Client: The target is a 4'-phosphopantetheinyl transferase domain-containing protein from Acidithiobacillus, possibly just one domain of it: MPTLRPLQPMMLIGYDMQSLKEFKRKTALTRSLSVFTRQELNFCECRASAASSLAGIFCAKEAFIKAISSMHSTPAFMFTDIDVQHEPNGRPYLAIRSAISVFMSDQCLAADLSITHTADIAGAIVIVANKVMSNG

The starting binder is a nanobody, numbered sequentially along its chain: QVQLQESGGGLVQAGGSLRLSCAASGSITDGNTMGWYRQAPGKQREFVAISPLGRIYYAGSVKGRFTISRDNAKNTVYLQMNSLEPEDTAVYYCNVYVDEKSYWGQGTQVTVSA

The predicted pose of the binder on its target:
Amino acid sequence: MPTLRPLQPMMLIGYDMQSLKEFKRKTALTRSLSVFTRQELNFCECRASAASSLAGIFCAKEAFIKAISSMHSTPAFMFTDIDVQHEPNGRPYLAIRSAISVFMSDQCLAADLSITHTADIAGAIVIVANKVMSNG
Amino acid sequence: QVQLQESGGGLVQAGGSLRLSCAASGSITDGNTMGWYRQAPGKQREFVAISPLGRIYYAGSVKGRFTISRDNAKNTVYLQMNSLEPEDTAVYYCNVYVDEKSYWGQGTQVTVSA
């Protein structure tokens, strides 16, 4: 049972941008199950521009990795352990899995993200920060 | 279906350098993620460096000292390790993720003496 004092406040930010032209040139990678989960691929196949949607998801994974990589030590993870899901209203969120999920829970960390893209660029920002205890 | 063989480990003095190699057999494409991980005795295996989709990411503890590179013609990934510290002592593993499966090599021991 944990008896330790709460960790020091922490806020980590990751940011990534990806040229859609460059991303599309890597066609062997746009449906890669080494990077994307089946759920992510299925979500993007129903969209008008699947490659653009996948580029946004890739940026989100990269932004998360950049945020968490600033910590001294990070457990082993696969890109598919960083699973970008969508609420019914279309809002994206991170479903973190496996050892990295346990690591985040042990550190009392939560992540949030925003994804955007234009005709030419996909981008994402991720914030990883300590969970705030409710007043409840 | 995929076999990985790490090499290049050994004993080195602090401040020294080593270059690890990971040769893959089987069907590997540019779309597959390859990377390096390490595990010290009594510790969890940790991320060191990966190179998905032409991007490169390093763990904070090795950034600036280690460099990953890839030779697609030889299906080989390299890890150049400079300014080695005793805390880098671990078994280093190569990994590739193909068709929803992770494949790991047997590892190569790196020992950095003070």

Consultant: All structures and effects on binding discussed here come from a prediction model, not from laboratory measurement.

Client: The first step is G31->A, in the binder's CDR1. What happens?

Consultant: It is computed to be neutral. The backbone keeps its hydrogen bond to target S34 and adds one to S32, while the new methyl group meets L29. These additions bring no clear benefit, so the starting design remains the best design so far.

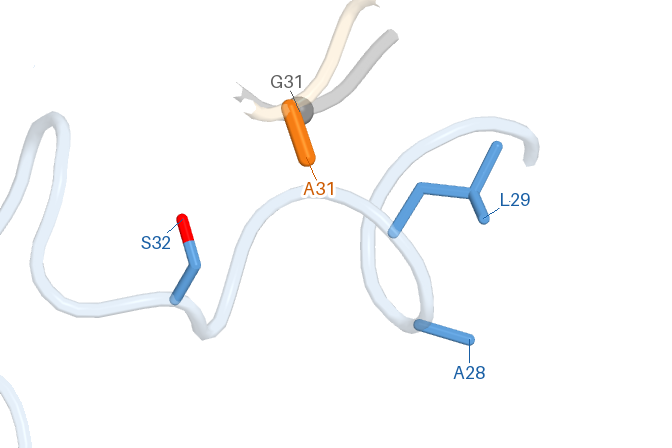
G31->A is shown with the old side chain in gray, the new one in orange, and target residues A28, L29 and S32 in blue. In every panel, a dashed line is a polar contact in that particular model; the description keeps to bonds found in a majority of the models.

Client: What about S102->R, in CDR3?

Consultant: That is predicted to destabilize the complex severely. The serine only grazes target M78, and with arginine the binder has no reliable placement. A long, charged side chain may fit poorly near that hydrophobic residue, but there are no new contacts to confirm it. S102 stays.

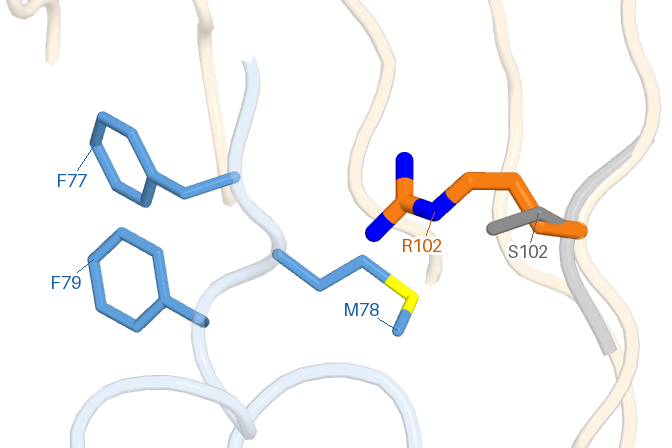
S102->R is shown near target F77, M78 and F79.

Client: Suppose we combine P52->K in CDR2 with Y97->H in CDR3.

Consultant: The pair is computed to be strongly unfavorable and is dropped. P52 rests against target F79, and Y97 against L33, S34 and M78, whereas the variant's position is uncertain. Burying a lysine charge beside a phenylalanine could be costly, though either replacement might be responsible.

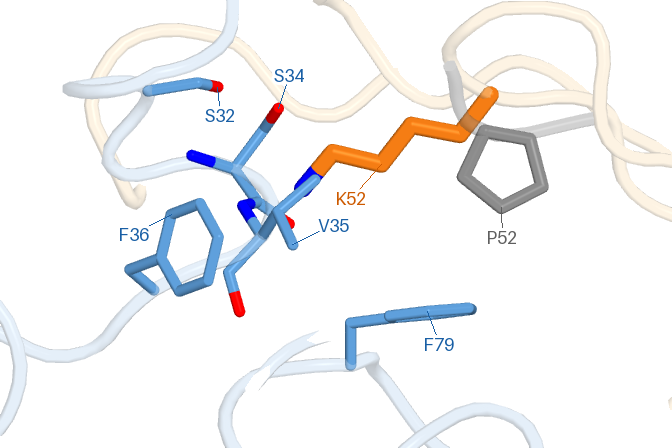
P52->K is shown on the earlier design's pose, near target S34, V35 and F79.

Client: How does Y57->V fare in CDR2?

Consultant: Predicted stability is about the same. The tyrosine donates a hydrogen bond to target E62 and lies along E62, I65 and K66. Valine retains only I65, while binder P52 picks up target F58. That gain may offset the losses, and the tyrosine appears dispensable, but valine is not adopted.

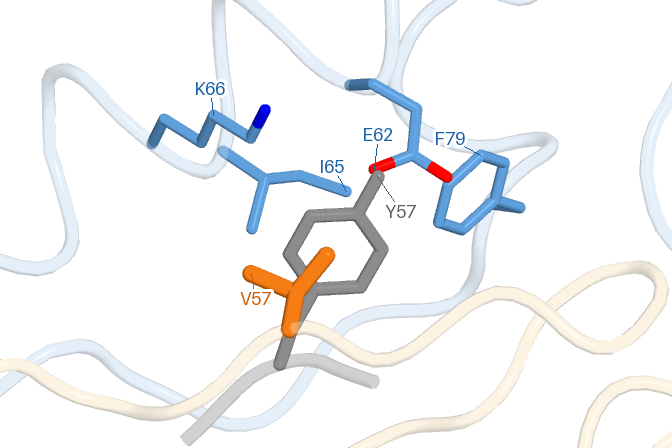
Y57->V is shown with target E62, I65 and K66.

Client: And I50->F, also in CDR2?

Consultant: The computed effect is negligible. Isoleucine already sits against target F77 and F79, and phenylalanine keeps both while reaching I65. This hydrophobic patch seems to accept a larger side chain without rewarding it, so I50 remains.

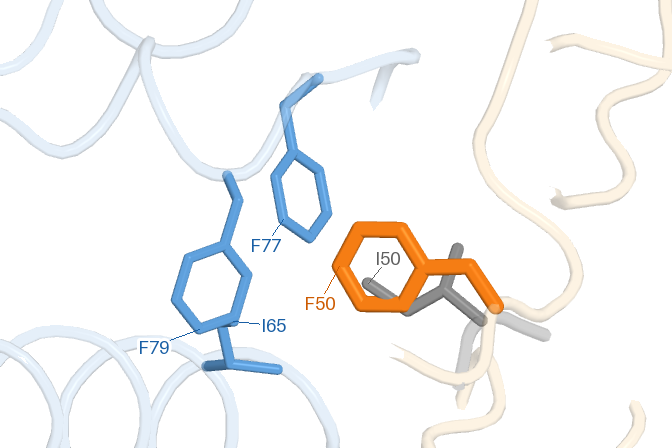
I50->F is shown with target I65, F77 and F79.

Client: The next step pairs N32->R in CDR1 with E100->D in CDR3.

Consultant: Together they are predicted to destabilize the complex greatly. N32 is only marginally in contact with target S34, but E100 leans on L33 and forms a salt bridge with R38. The variant has no dependable binding geometry. The shorter aspartate may struggle to reach R38, or the new arginine may be disruptive. Neither is kept.

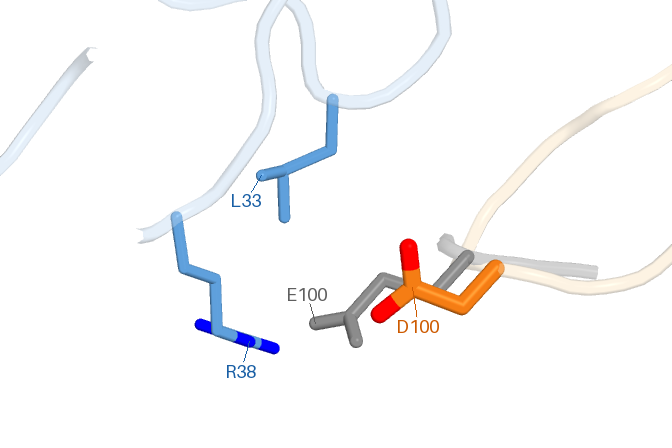
E100->D is shown with target L33 and R38.

Client: What does R55->H do in CDR2?

Consultant: It leaves the predicted stability essentially unchanged. Arginine forms salt bridges with target D16 and E62, but also sits close to the positive K66. Histidine stays against F58 and E62 and hydrogen-bonds to E62. Relief from charge repulsion may balance the lost salt bridges. We keep R55.

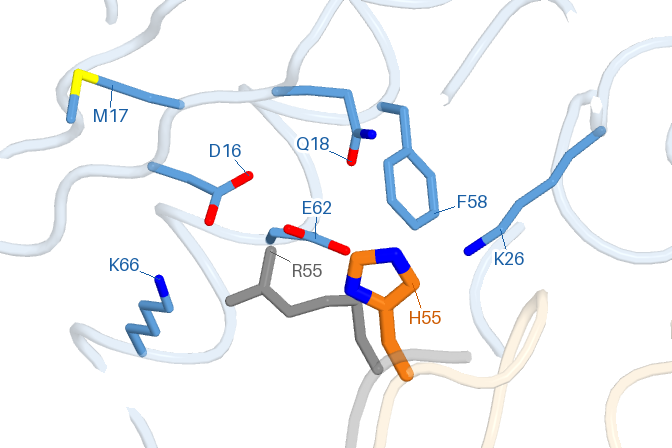
R55->H is shown with target D16, F58, E62 and K66.

Client: Now take L53->F in CDR2 together with Y97->N in CDR3.

Consultant: This combination is computed to be favorable. Phenylalanine keeps the leucine's contacts with target V35 and F58 and extends to L29. Asparagine gives up the tyrosine's contacts with L33 and M78, but stays against S34 and hydrogen-bonds to it through the backbone. New backbone hydrogen bonds also join binder D99 to target S34, and binder G60 to target M71.

Wider hydrophobic coverage and a closer backbone fit could both contribute, so neither replacement gets sole credit. Both go into the best design so far.

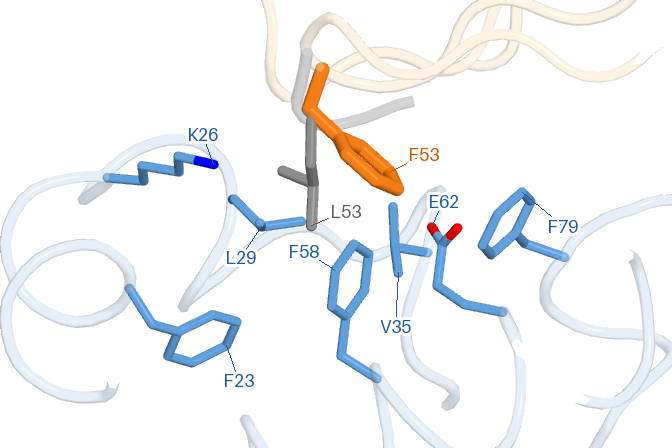
L53->F is shown with target L29, V35 and F58.

Client: On that design, what is the effect of Y57->E?

Consultant: A large destabilization is predicted. The tyrosine's hydrogen bond to target E62 and its contacts with I65 and K66 give way to a complex that cannot be modelled with confidence. Since valine is tolerated here, losing the ring is an unlikely explanation. More probably, the new negative charge repels E62, despite the nearby K66. Glutamate is rejected.

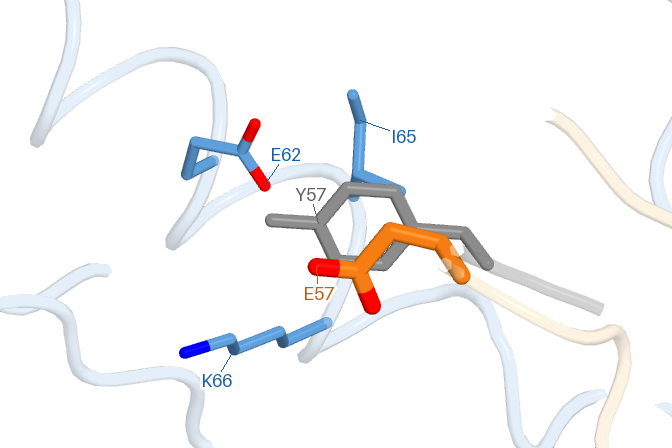
Y57->E is shown with target E62, I65 and K66.

Client: How about V98->L, in CDR3?

Consultant: It is computed to make no real difference. Either side chain merely brushes target S34, so the extra carbon has little to engage. Elsewhere, binder F53 trades target F58 for A28. V98 stays.

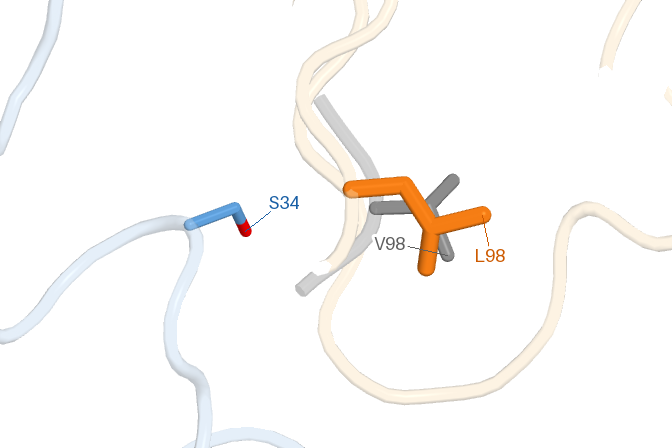
V98->L is shown beside target S34.

Client: What follows from Y57->H?

Consultant: Histidine is predicted to stabilize the complex, and it joins the best design so far. Like tyrosine, it hydrogen-bonds to target E62 and lies against E62, I65 and K66, while binder N97 eases away from target S34. These contacts do not explain the gain. Perhaps a compact ring fits this helix better while still offering E62 a donor, which valine and glutamate side chains ordinarily cannot.

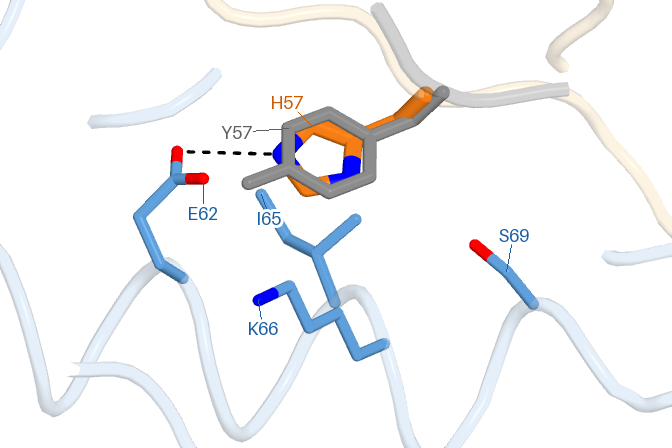
Y57->H is shown with target E62, I65, K66 and S69.

Client: Then consider P52->L, in CDR2.

Consultant: The replacement is computed to be favorable and is carried forward. Proline touches only target F79, whereas leucine spans V35, F58 and F79. Binder F53 leaves V35 and gains A28, and binder T33 now meets F79. Binder G31 loses its backbone hydrogen bonds to target S32 and S34, so better filling of the hydrophobic patch seems to outweigh that cost.

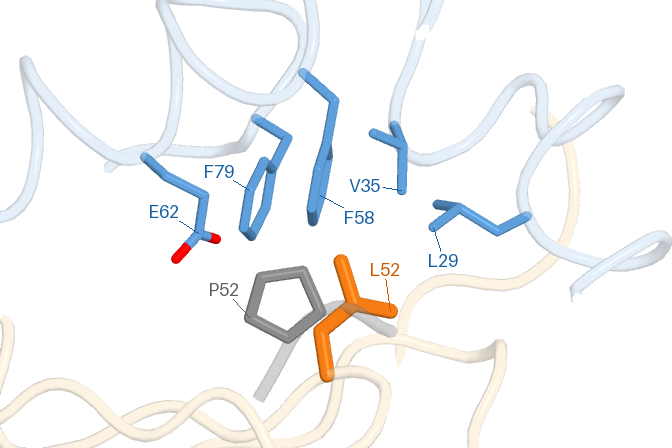
P52->L is shown with target V35, F58 and F79.

Client: What if F53->Y and R55->P are made together in CDR2?

Consultant: The prediction is a pronounced destabilization. F53 contacts target K26, A28 and L29, but tyrosine keeps only A28. Proline remains against F58 and E62, yet loses the arginine's salt bridges to D16 and E62 and its hydrogen bonds to Q18 and the M17 backbone. Binder I50 also parts from target F77.

Histidine is tolerated at 55 without those salt bridges, so proline's rigidity or inability to donate a hydrogen bond may matter more. The tyrosine could equally be at fault, and both are discarded.

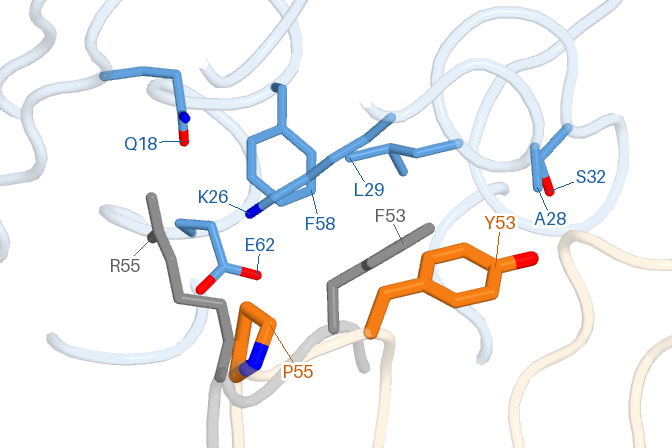
F53->Y and R55->P are shown with target Q18, K26, A28, L29, F58 and E62.

Client: And A59->F in CDR2, combined with N97->T in CDR3?

Consultant: These are computed to be highly unfavorable together. A59 only skims target S69, M71 and H72, while phenylalanine presses against I65, S69 and F77. Threonine sits closer to target S34 than the asparagine does. However, binder Y37 loses its hydrogen bond to the F77 backbone, and binder I50 and Q44 lose contact with target F77 and P75, respectively. The bulky ring may disturb how this target loop is seated, though threonine's role cannot be separated. Neither goes forward.

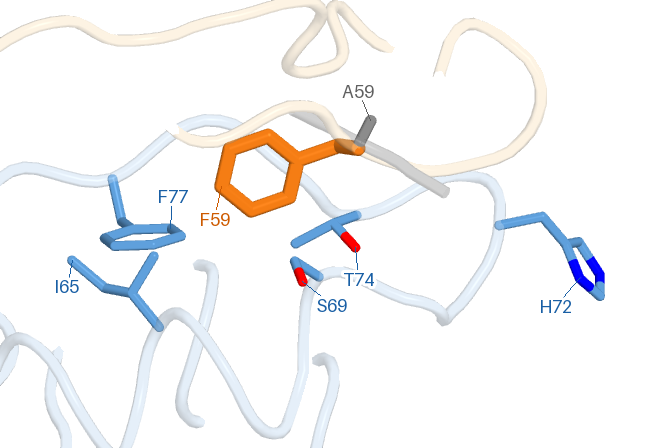
A59->F is shown with target I65, S69, H72 and F77.

Client: What is the outcome for L52->Y?

Consultant: It is predicted neither to stabilize nor to destabilize the complex. Tyrosine covers the same target residues, V35, F58 and F79, and adds a hydrogen bond to E62. Binder G31 regains its backbone bonds, while binder F53 loses target K26. Covering the hydrophobic patch appears to be what counts, and leucine already does so. L52 is retained.

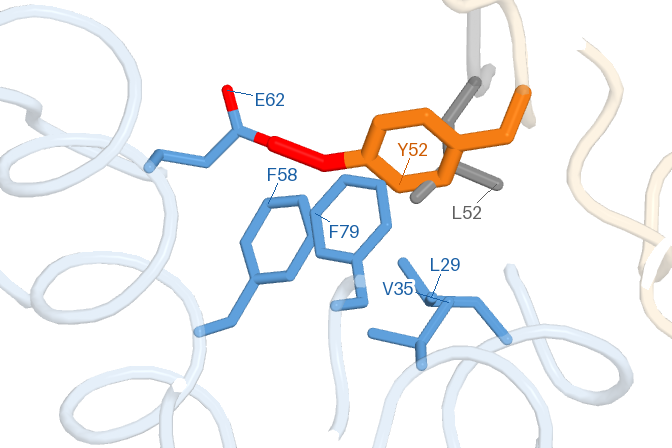
L52->Y is shown with target V35, F58, E62 and F79.

Client: How does N95->R do, at the base of CDR3?

Consultant: The computed result is roughly even. Asparagine has only slight contact with target M78, while arginine lies against it and hydrogen-bonds to the F77 backbone. But binder Y37 loses its own bond to that backbone, and binder W104 loses M78. Arginine seems to take over its neighbors' jobs, so N95 stays.

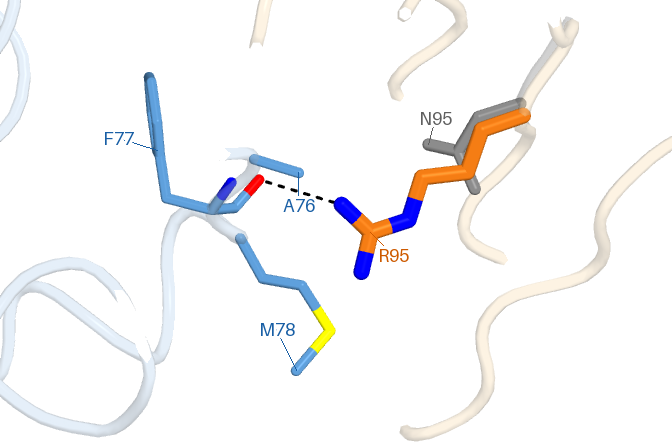
N95->R is shown with target A76, F77 and M78.

Client: What about T33->P, in CDR1?

Consultant: Proline is predicted to stabilize the complex and is kept. Threonine contacts only target F79, whereas the proline ring nestles against S34, V35 and F79. Binder E46 gains a hydrogen bond to target S73 and binder N95 settles against M78, although binder I50 loses F77. The nonpolar ring probably suits this patch, and it may also stiffen CDR1.

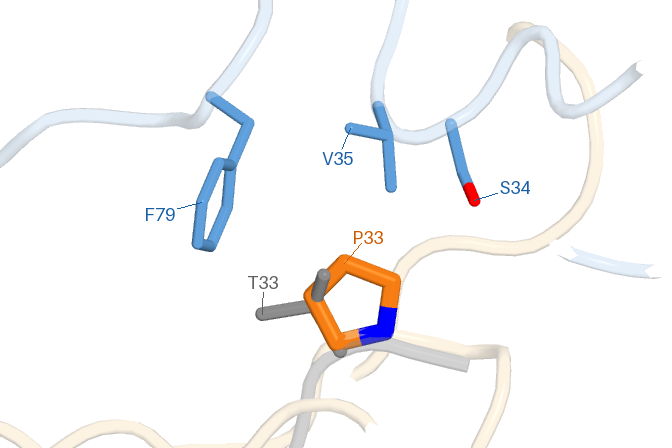
T33->P is shown with target S34, V35 and F79.

Client: Which design is best overall?

Consultant: The one carrying T33->P, P52->L, L53->F, Y57->H and Y97->N. It is computed to be far more favorable than the start, with a confidently modelled interface.

Its sequence is: QVQLQESGGGLVQAGGSLRLSCAASGSITDGNPMGWYRQAPGKQREFVAISLFGRIHYAGSVKGRFTISRDNAKNTVYLQMNSLEPEDTAVYYCNVNVDEKSYWGQGTQVTVSA

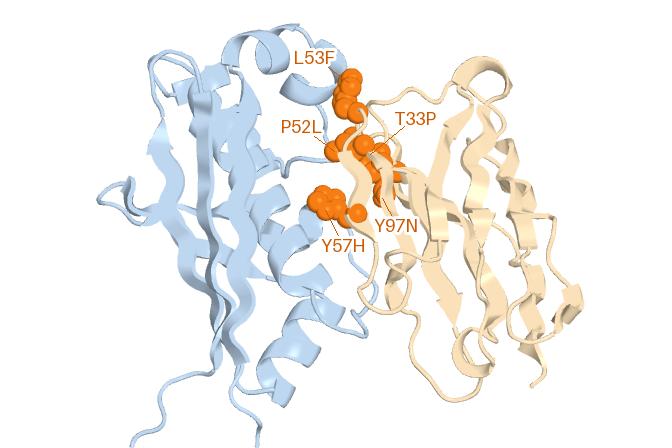
The final complex is shown with the target in pale blue, the binder in pale orange, and side chains that differ from the start as orange spheres.

Client: So what does this target want from a binder?

Consultant: The predictions favor nonpolar coverage of target V35, F58 and F79, with proline at binder position 33, leucine or tyrosine at 52, and isoleucine or phenylalanine at 50. Binder F53 extends that surface to target K26 and L29, though its benefit appears only alongside N97. Facing target E62, they favor histidine at 57 and a donor such as arginine or histidine at 55.

The modelled interface also relies on the framework. Binder Y37, R45, E46, F47, G60, S61 and W104 hold the target stretch from S69 to M78, largely through hydrogen bonds to its backbone. In CDR3, the D99 backbone pairs with target S34, and E100 forms a salt bridge with target R38.

The predictions argue against a negative charge at binder position 57 and against arginine at 102. Lysine at 52, proline at 55, phenylalanine at 59 and aspartate at 100 are suspect too, although each appears only with another replacement. Extra contacts alone are not enough, especially where they displace existing ones.